# Fitting a helical minibinder to a cyclic-phosphate processing receiver domain

This site asks a binder to cover hydrophobic side chains while also accommodating nearby charges of both signs and a loop at the end of the chain. The target is the Cyclic-phosphate processing Receiver domain-containing protein, and the binder is a 77-residue, three-helix minibinder. All structures and outcomes here are computed predictions, presumably reasonable but not measured.

Target sequence: MSYDMFLDDERLPPTNRPGKPERDWVIVRSYQQAVDYIEENGFPRFISFDHDLGEAKETGYDFAKWLISQDIDKMWMPEDFDFYVHSQNPIGKLNIEKAFESYFNYLEMQSEKL

Starting binder: SAYEEFLELDELVEELFRRLPEMPSSEAREYLREKIAKYEAYKREMEEGGSSPSDDLYQDVEIAIKMLRRLLERASQ

Predicted starting complex, target first:
């Protein structure tokens, strides 16, 4: 069953946004909780990332890189996967966005005949 | 640091995207093998310096090596 994930150590996802789909979020509060959920339930169709996860060492950027590393091996990311970074940390936001952009370009290279 | 002498992940992917289509397969395989060797050497250097799998830079190098090896597998077919 496909699902949408919201990674944030304390906040709740927004609701009733004009022009936005209403999502039935799976909320995870830490890097490890997100990893555990995905290992049990598969790769989500959509993720909204925070970067700073309270006092934990691991960040949303660490999680994004974990996802990419897993997908290189498993190729289980949905073709219509999409994401948003709701973090107020601009460096963390940029890093997560750059990681996925680079990965999508890599996937394009893999899909072309060499 | 030694890592700053190598392309960051997004820069590596951009270089690969630009250069690989212009190479015959034998040249592409050699290029990829050389990149893999450089990144693996950098990874060993980071490990000797006490880096761990949770470090951002180390994680990037691990991802880069995975990507390069998958591209080499494809270029070898």
């Amino acid at each position: 069953m496909s699902y949408d994930m919201f990674l944030d150590d304390e906040r709740l996802p927004p609701t009733n946004r004009p022009g936005k789909p209403e999502r039935d979020w799976v909320i995870v509060r830490s890097y490890q909780q997100a990893v555990d959920y995905i290992e049990e339930n598969g790769f989500p169709r959509f993720i909204s990332f925070d970067h700073d996860l309270g006092e934990a060492k691991e960040t949303g950027y660490d999680f994004a890189k974990w996802l990419i590393s897993q997908d290189i091996d498993k190729m289980w990311m949905p073709e219509d996967f999409d994401f948003y970074v709701h973090s107020q940390n601009p460096i963390g936001k940029l890093n997560i966005e750059k990681a996925f952009e680079s990965y999508f370009n890599y996937l394009e290279m893999q899909s072309e005949k060499l | 640091s030694a890592y700053e002498e190598f392309l960051e992940l997004d820069e590596l992917v951009e270089e690969l995207f630009r250069r690989l289509p212009e190479m015959p397969s034998s040249e592409a395989r050699e290029y990829l093998r050389e990149k893999i060797a450089k990144y693996e050497a950098y990874k060993r250097e980071m490990e000797e310096g006490g880096s761990s799998p949770s470090d951002d830079l180390y994680q990037d190098v691990e991802i880069a090596i995975k990507m390069l090896r998958r591209l080499l597998e494809r270029a070898s077919q």

Binder helix 3 runs from target K65, past I72, D73 and Y106, to the terminal L114. Helix 1 meets the target between K98 and M109. Each variant is built on and compared with the template, meaning the best design so far.

## A28→R

Binder A28, in helix 2, has no consistent contact with the target. Arginine here is expected to enhance affinity, and this variant becomes the template. R28 rests against target L114, so its length probably lets helix 2 reach a tail that alanine cannot.

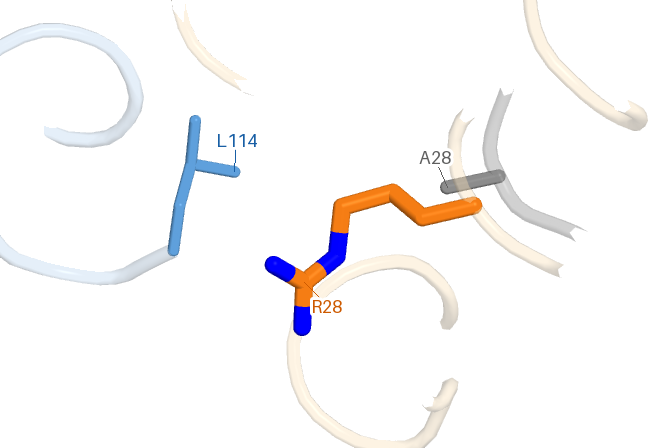
A28→R beside target L114, with the old side chain gray, the new one orange and the target blue. In every panel, a dashed line is a polar contact in that particular model; a bond that most other predictions lack is treated as absent in the text.

## P21→Q/Q59→A

Binder P21 in helix 1 has no regular partner, while Q59 in helix 3 lies against target K65 and hydrogen bonds to it. Predicted affinity is essentially unchanged, so the template stays. Q21 only grazes target E112, A59 only grazes K65, and binder F17 leaves target E108. The Q59 hydrogen bond seems dispensable, unless Q21 offsets its loss.

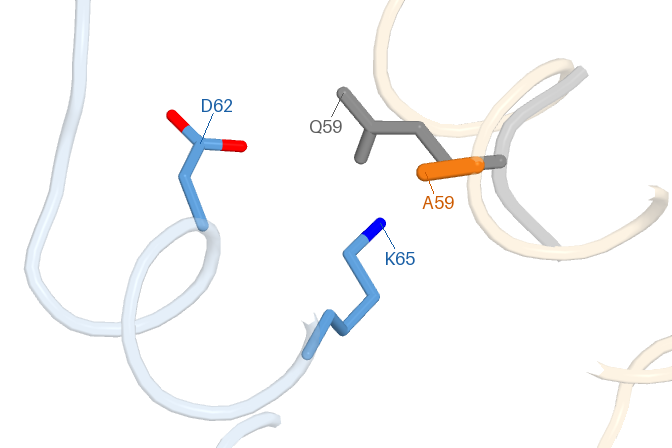
Q59→A with target D62 and K65.

## R70→T/R74→E

In helix 3, R70 hydrogen bonds to the backbone of target I72 and D73, and through its own backbone to Q110. Binder R74 bonds to the Q110 backbone and leans on L114. The pair of substitutions is predicted to destabilize the complex greatly and is dropped.

T70 keeps only faint contacts, though E74 hydrogen bonds to target Q110 and touches K113. A likely cost is the loss of arginine's long reach as a donor to backbone carbonyls.

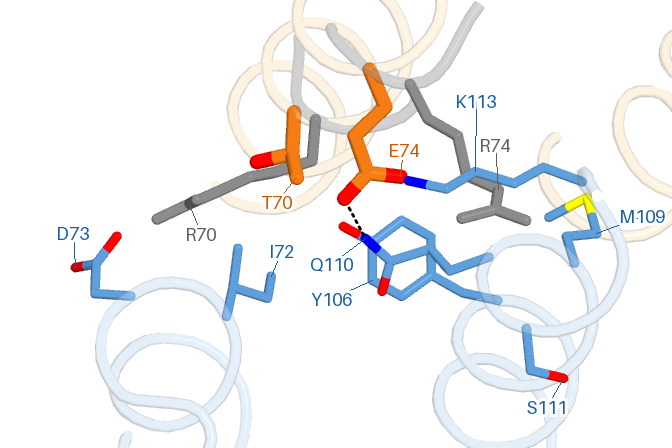
R70→T/R74→E among target I72, D73, Y106, Q110 and K113.

## I63→S/K66→Y

Midway along helix 3, I63 sits against target K65. Binder K66 hydrogen bonds to target S69, contacts I72 and forms a salt bridge with D73. This variant is predicted to bind far more weakly and is discarded. It has no reliably modelled position on the target, so new contacts cannot be read. Losing a hydrophobic contact together with a charge pair is a plausible cause.

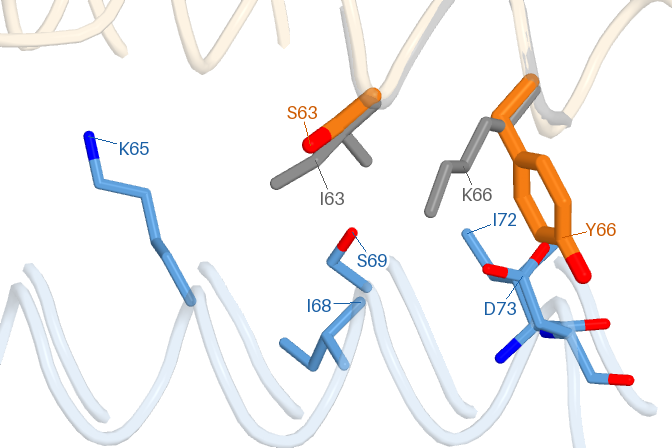
I63→S/K66→Y laid onto the template's pose, with target K65, I68, S69, I72 and D73.

## L71→F/R74→E

L71 in helix 3 nestles against target Y106, M109 and Q110, while binder R74 holds the Q110 backbone and touches L114. These substitutions are expected to reduce affinity sharply and are not kept.

F71 retains leucine's partners, but E74 makes little contact, and the bond from binder R70's backbone to Q110 disappears. Glutamate's side chain cannot donate to a carbonyl, and the bulkier ring may add strain.

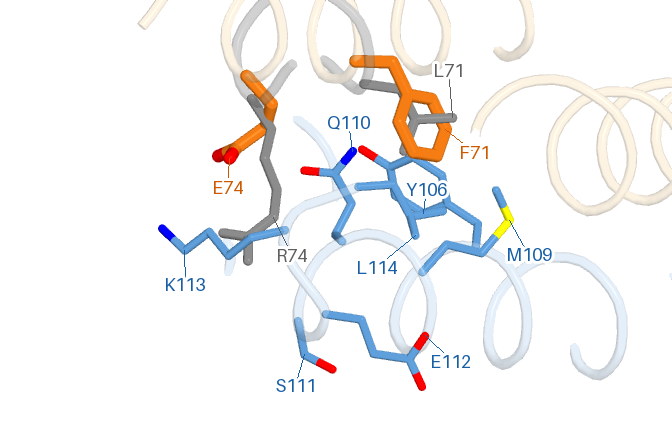
L71→F/R74→E with target Y106 and M109 through L114.

## R74→V

Here binder R74 changes alone, from the same position against target Q110 and L114. The variant is predicted to bind more weakly, leaving the template in place. V74 merely brushes Q110 and E112, and binder R70 again loses its bond to Q110. Arginine probably helps hold this end of helix 3 against the target.

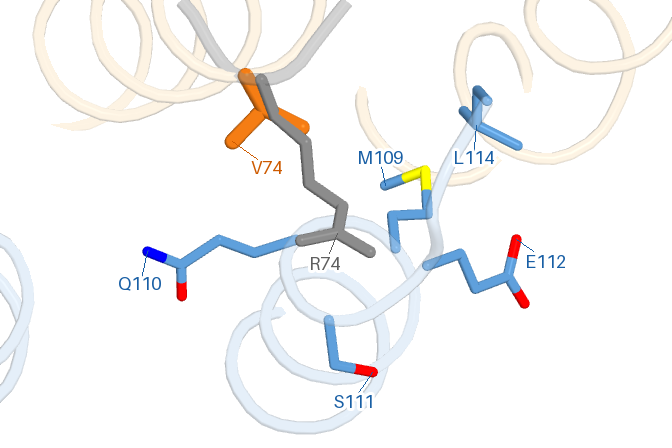
R74→V near target Q110, E112 and L114.

## L16→Y

L16 in helix 1 lies against target M109. Tyrosine is predicted to destabilize the complex severely, so leucine stays. Y16 finds no lasting partner. Binder L9 gains contact with target S102, but binder F17 loses E108, and both R70 and L71 lose contacts with target Q110. Such scattered changes suggest that the larger ring shifts how the binder sits.

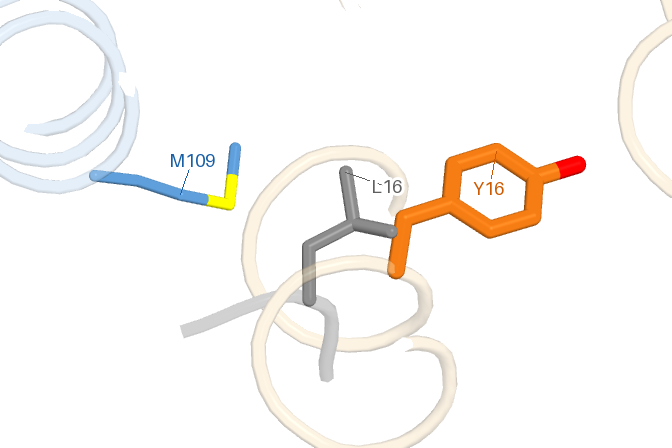
L16→Y beside target M109.

## S1→N/F17→Q

Binder S1, at the N-terminus, does not engage the target, while F17 in helix 1 contacts target E108 and M109. The variant is predicted to bind more tightly, and both substitutions enter the template.

N1 remains free, and Q17 lies against target N105 and M109. A flexible amide may suit this partly polar edge better than a phenyl ring, although neither substitution is tested alone.

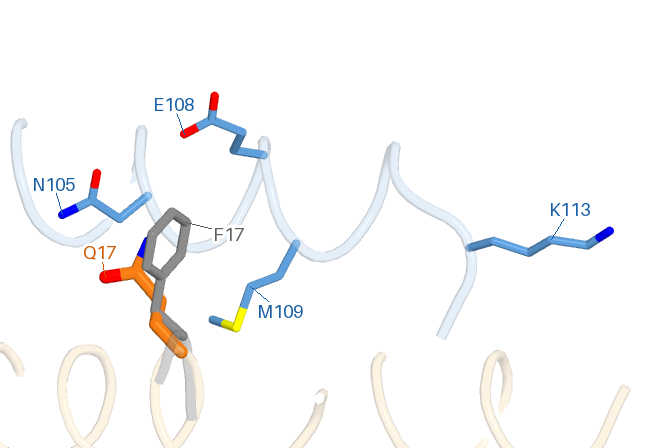
F17→Q with target N105, E108, M109 and K113.

## I63→V

Binder I63 rests on target K65, and valine shortens it by one carbon. This is expected to reduce affinity greatly and is rejected. V63 only skims target K65, I68, S69 and I72, and binder V13 loses contact with S102. The position appears to need enough hydrophobic reach to meet the aliphatic part of the lysine.

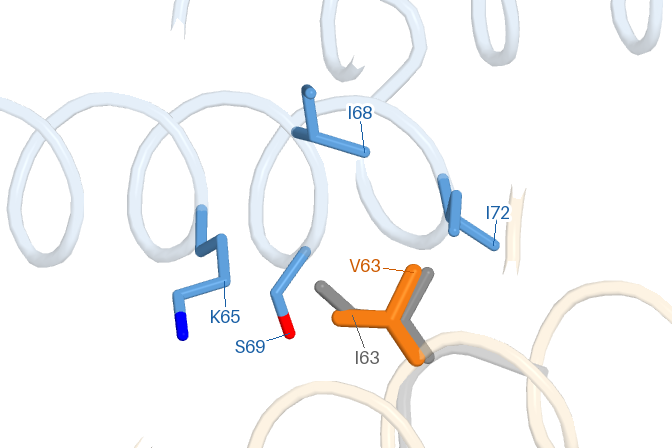
I63→V facing target K65, I68, S69 and I72.

## R29→I/A75→V

R29 in helix 2 has no persistent target contact, and A75, late in helix 3, just reaches target L114. Affinity is predicted to stay about level, and the template is unchanged. I29 remains unengaged, V75 settles against L114, and binder V13 trades target S102 for Y106. The added packing brings no evident net benefit in this pairing.

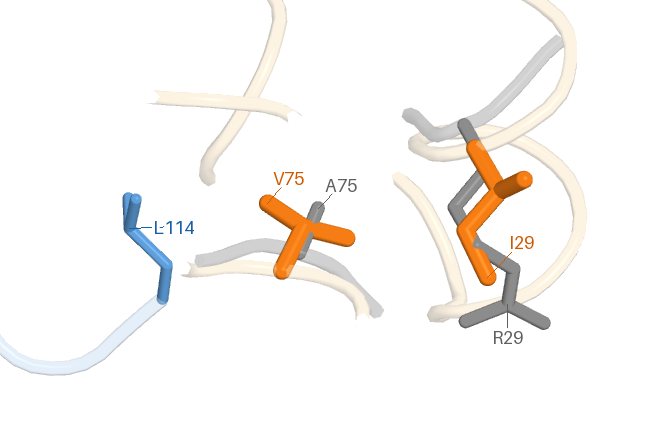
R29→I/A75→V with target L114.

## A75→R

Binder A75, still in glancing contact with target L114, now becomes arginine. The substitution is predicted to destabilize the complex and is left out. R75 has no steady partner, binder R28 loses its packing on L114, and R74 loses a hydrogen bond it makes in the template to the target E112 backbone. Another long cation may disturb the arginines already around the tail.

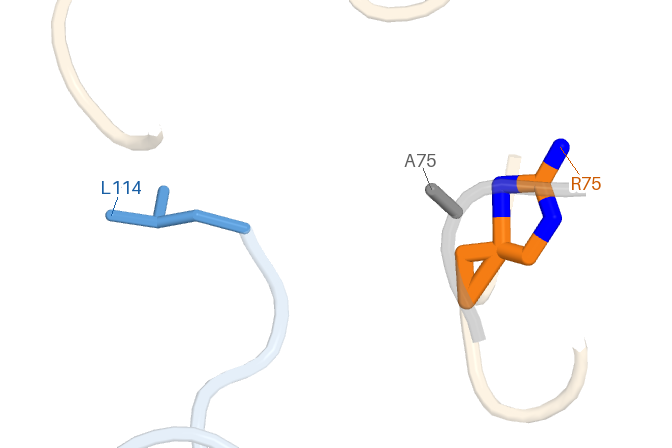
A75→R beside target L114.

## E5→G/A75→V

Binder E5 lies in a loop without regular target contact, and A75 lightly touches target L114. Together these substitutions are expected to enhance affinity, and both are carried forward.

G5 has no partner, while V75 again meets L114. Binder D10 loses packing against target K98 but keeps its salt bridge. Since V75 gives no clear gain alongside I29, the contacts do not explain this result.

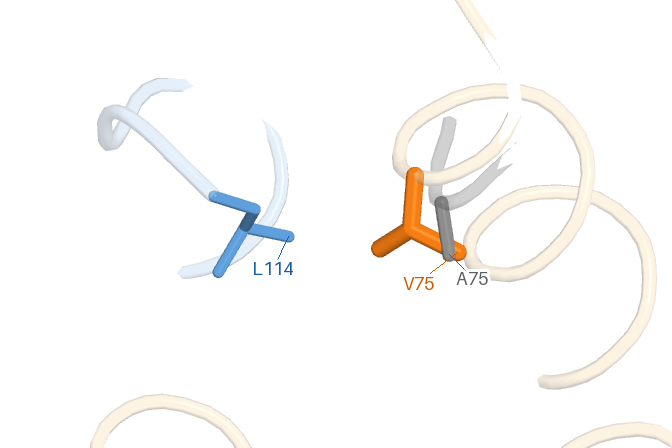
A75→V next to target L114.

## L9→F/R28→A

L9 in helix 1 grazes target S102, while binder R28 now both packs against target L114 and hydrogen bonds to its backbone. The variant is predicted to bind much more weakly and is set aside.

F9 contacts target A99 and S102, and other contacts appear elsewhere, but A28 lets go of the tail. The earlier A28→R result suggests this loss matters, though F9 may carry its own cost.

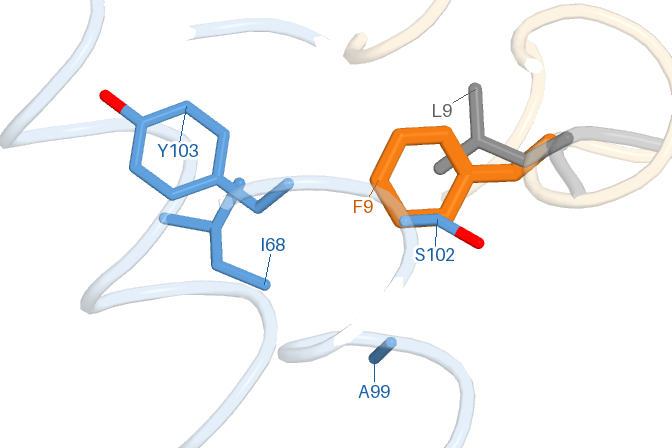
L9→F with target I68, A99, S102 and Y103.

## Q59→R/R74→E

Binder Q59 hydrogen bonds to target K65, and R74 to the backbone of target Q110 and E112. The combination is expected to reduce affinity, so the template stands.

R59 forms a salt bridge with target D62, and binder S54 gains a hydrogen bond to target K57. E74 only packs against Q110, which also loses its bond to binder R70. The gains apparently fail to cover the losses near the tail.

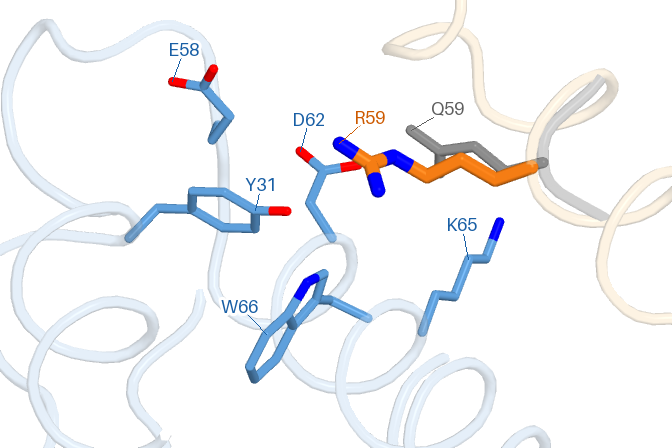
Q59→R among target Y31, E58, D62, K65 and W66.

## D10→N

D10 in helix 1 forms a salt bridge with target K98. With asparagine, the binder is predicted to bind more weakly, so aspartate is retained. N10 makes only marginal contact with K98 and S102. Because the two side chains are similar in size, the missing charge is the likely cause.

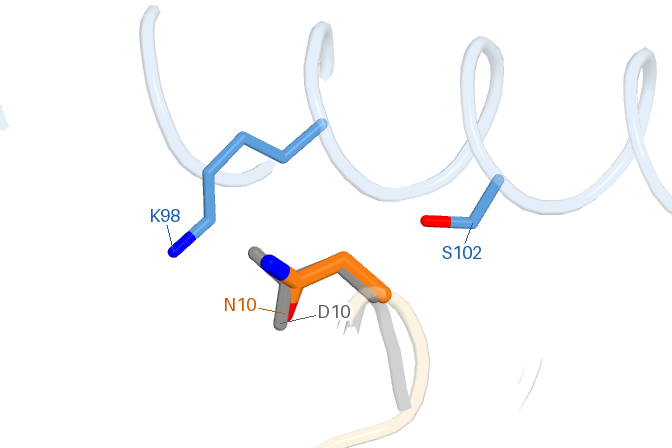
D10→N with target K98 and S102.

## D10→L/L71→T

Binder D10 pairs with target K98, and L71 covers target Y106, M109 and Q110. Replacing both is predicted to destabilize the complex strongly, and neither substitution is adopted.

L10 meets target E101 and S102, and binder F6 picks up target L94, N95 and K98. T71 hydrogen bonds to Q110 but gives up leucine's packing. The new contacts probably cannot replace both a salt bridge and hydrophobic cover.

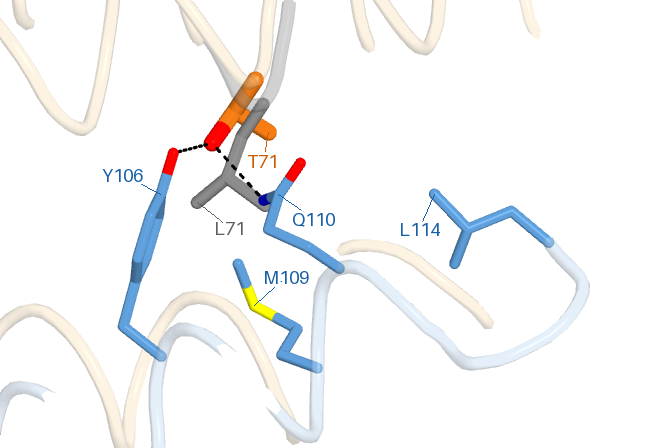
L71→T with target Y106, M109, Q110 and L114.

## The final design: S1→N/E5→G/F17→Q/A28→R/A75→V

The best design carries these five substitutions. It is predicted to bind far more tightly than the starting binder, with a confidently modelled interface.

Final binder: NAYEGFLELDELVEELQRRLPEMPSSERREYLREKIAKYEAYKREMEEGGSSPSDDLYQDVEIAIKMLRRLLERVSQ

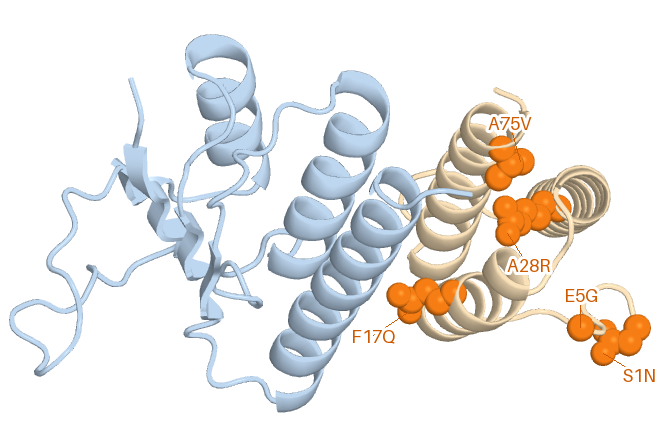
The final complex, with the target pale blue, the binder pale orange and side chains that differ from the start as orange spheres.

## What this target wants from a binder

The predictions favor closely fitted aliphatic side chains: binder I63 against target K65, L16 against M109, and probably L71 against Y106, M109 and Q110. Binder M67 also covers target I72, Y103 and Y106, but is never varied.

Around that core, they favor an acid at binder position 10 for target K98, and arginines at 28 and 74 to reach the backbone of the target's C-terminal stretch. Binder K66 and R70 appear to suit the region around target D73, though each is changed only in a pair. Glutamine at 17 and valine at 75 are compatible with the best prediction, without separate proof of benefit.

On the binder, the predictions argue against shortening I63, placing tyrosine at 16, neutralizing D10, replacing R74 or adding arginine at 75. New contacts elsewhere do not rescue the variants that give up these established interactions.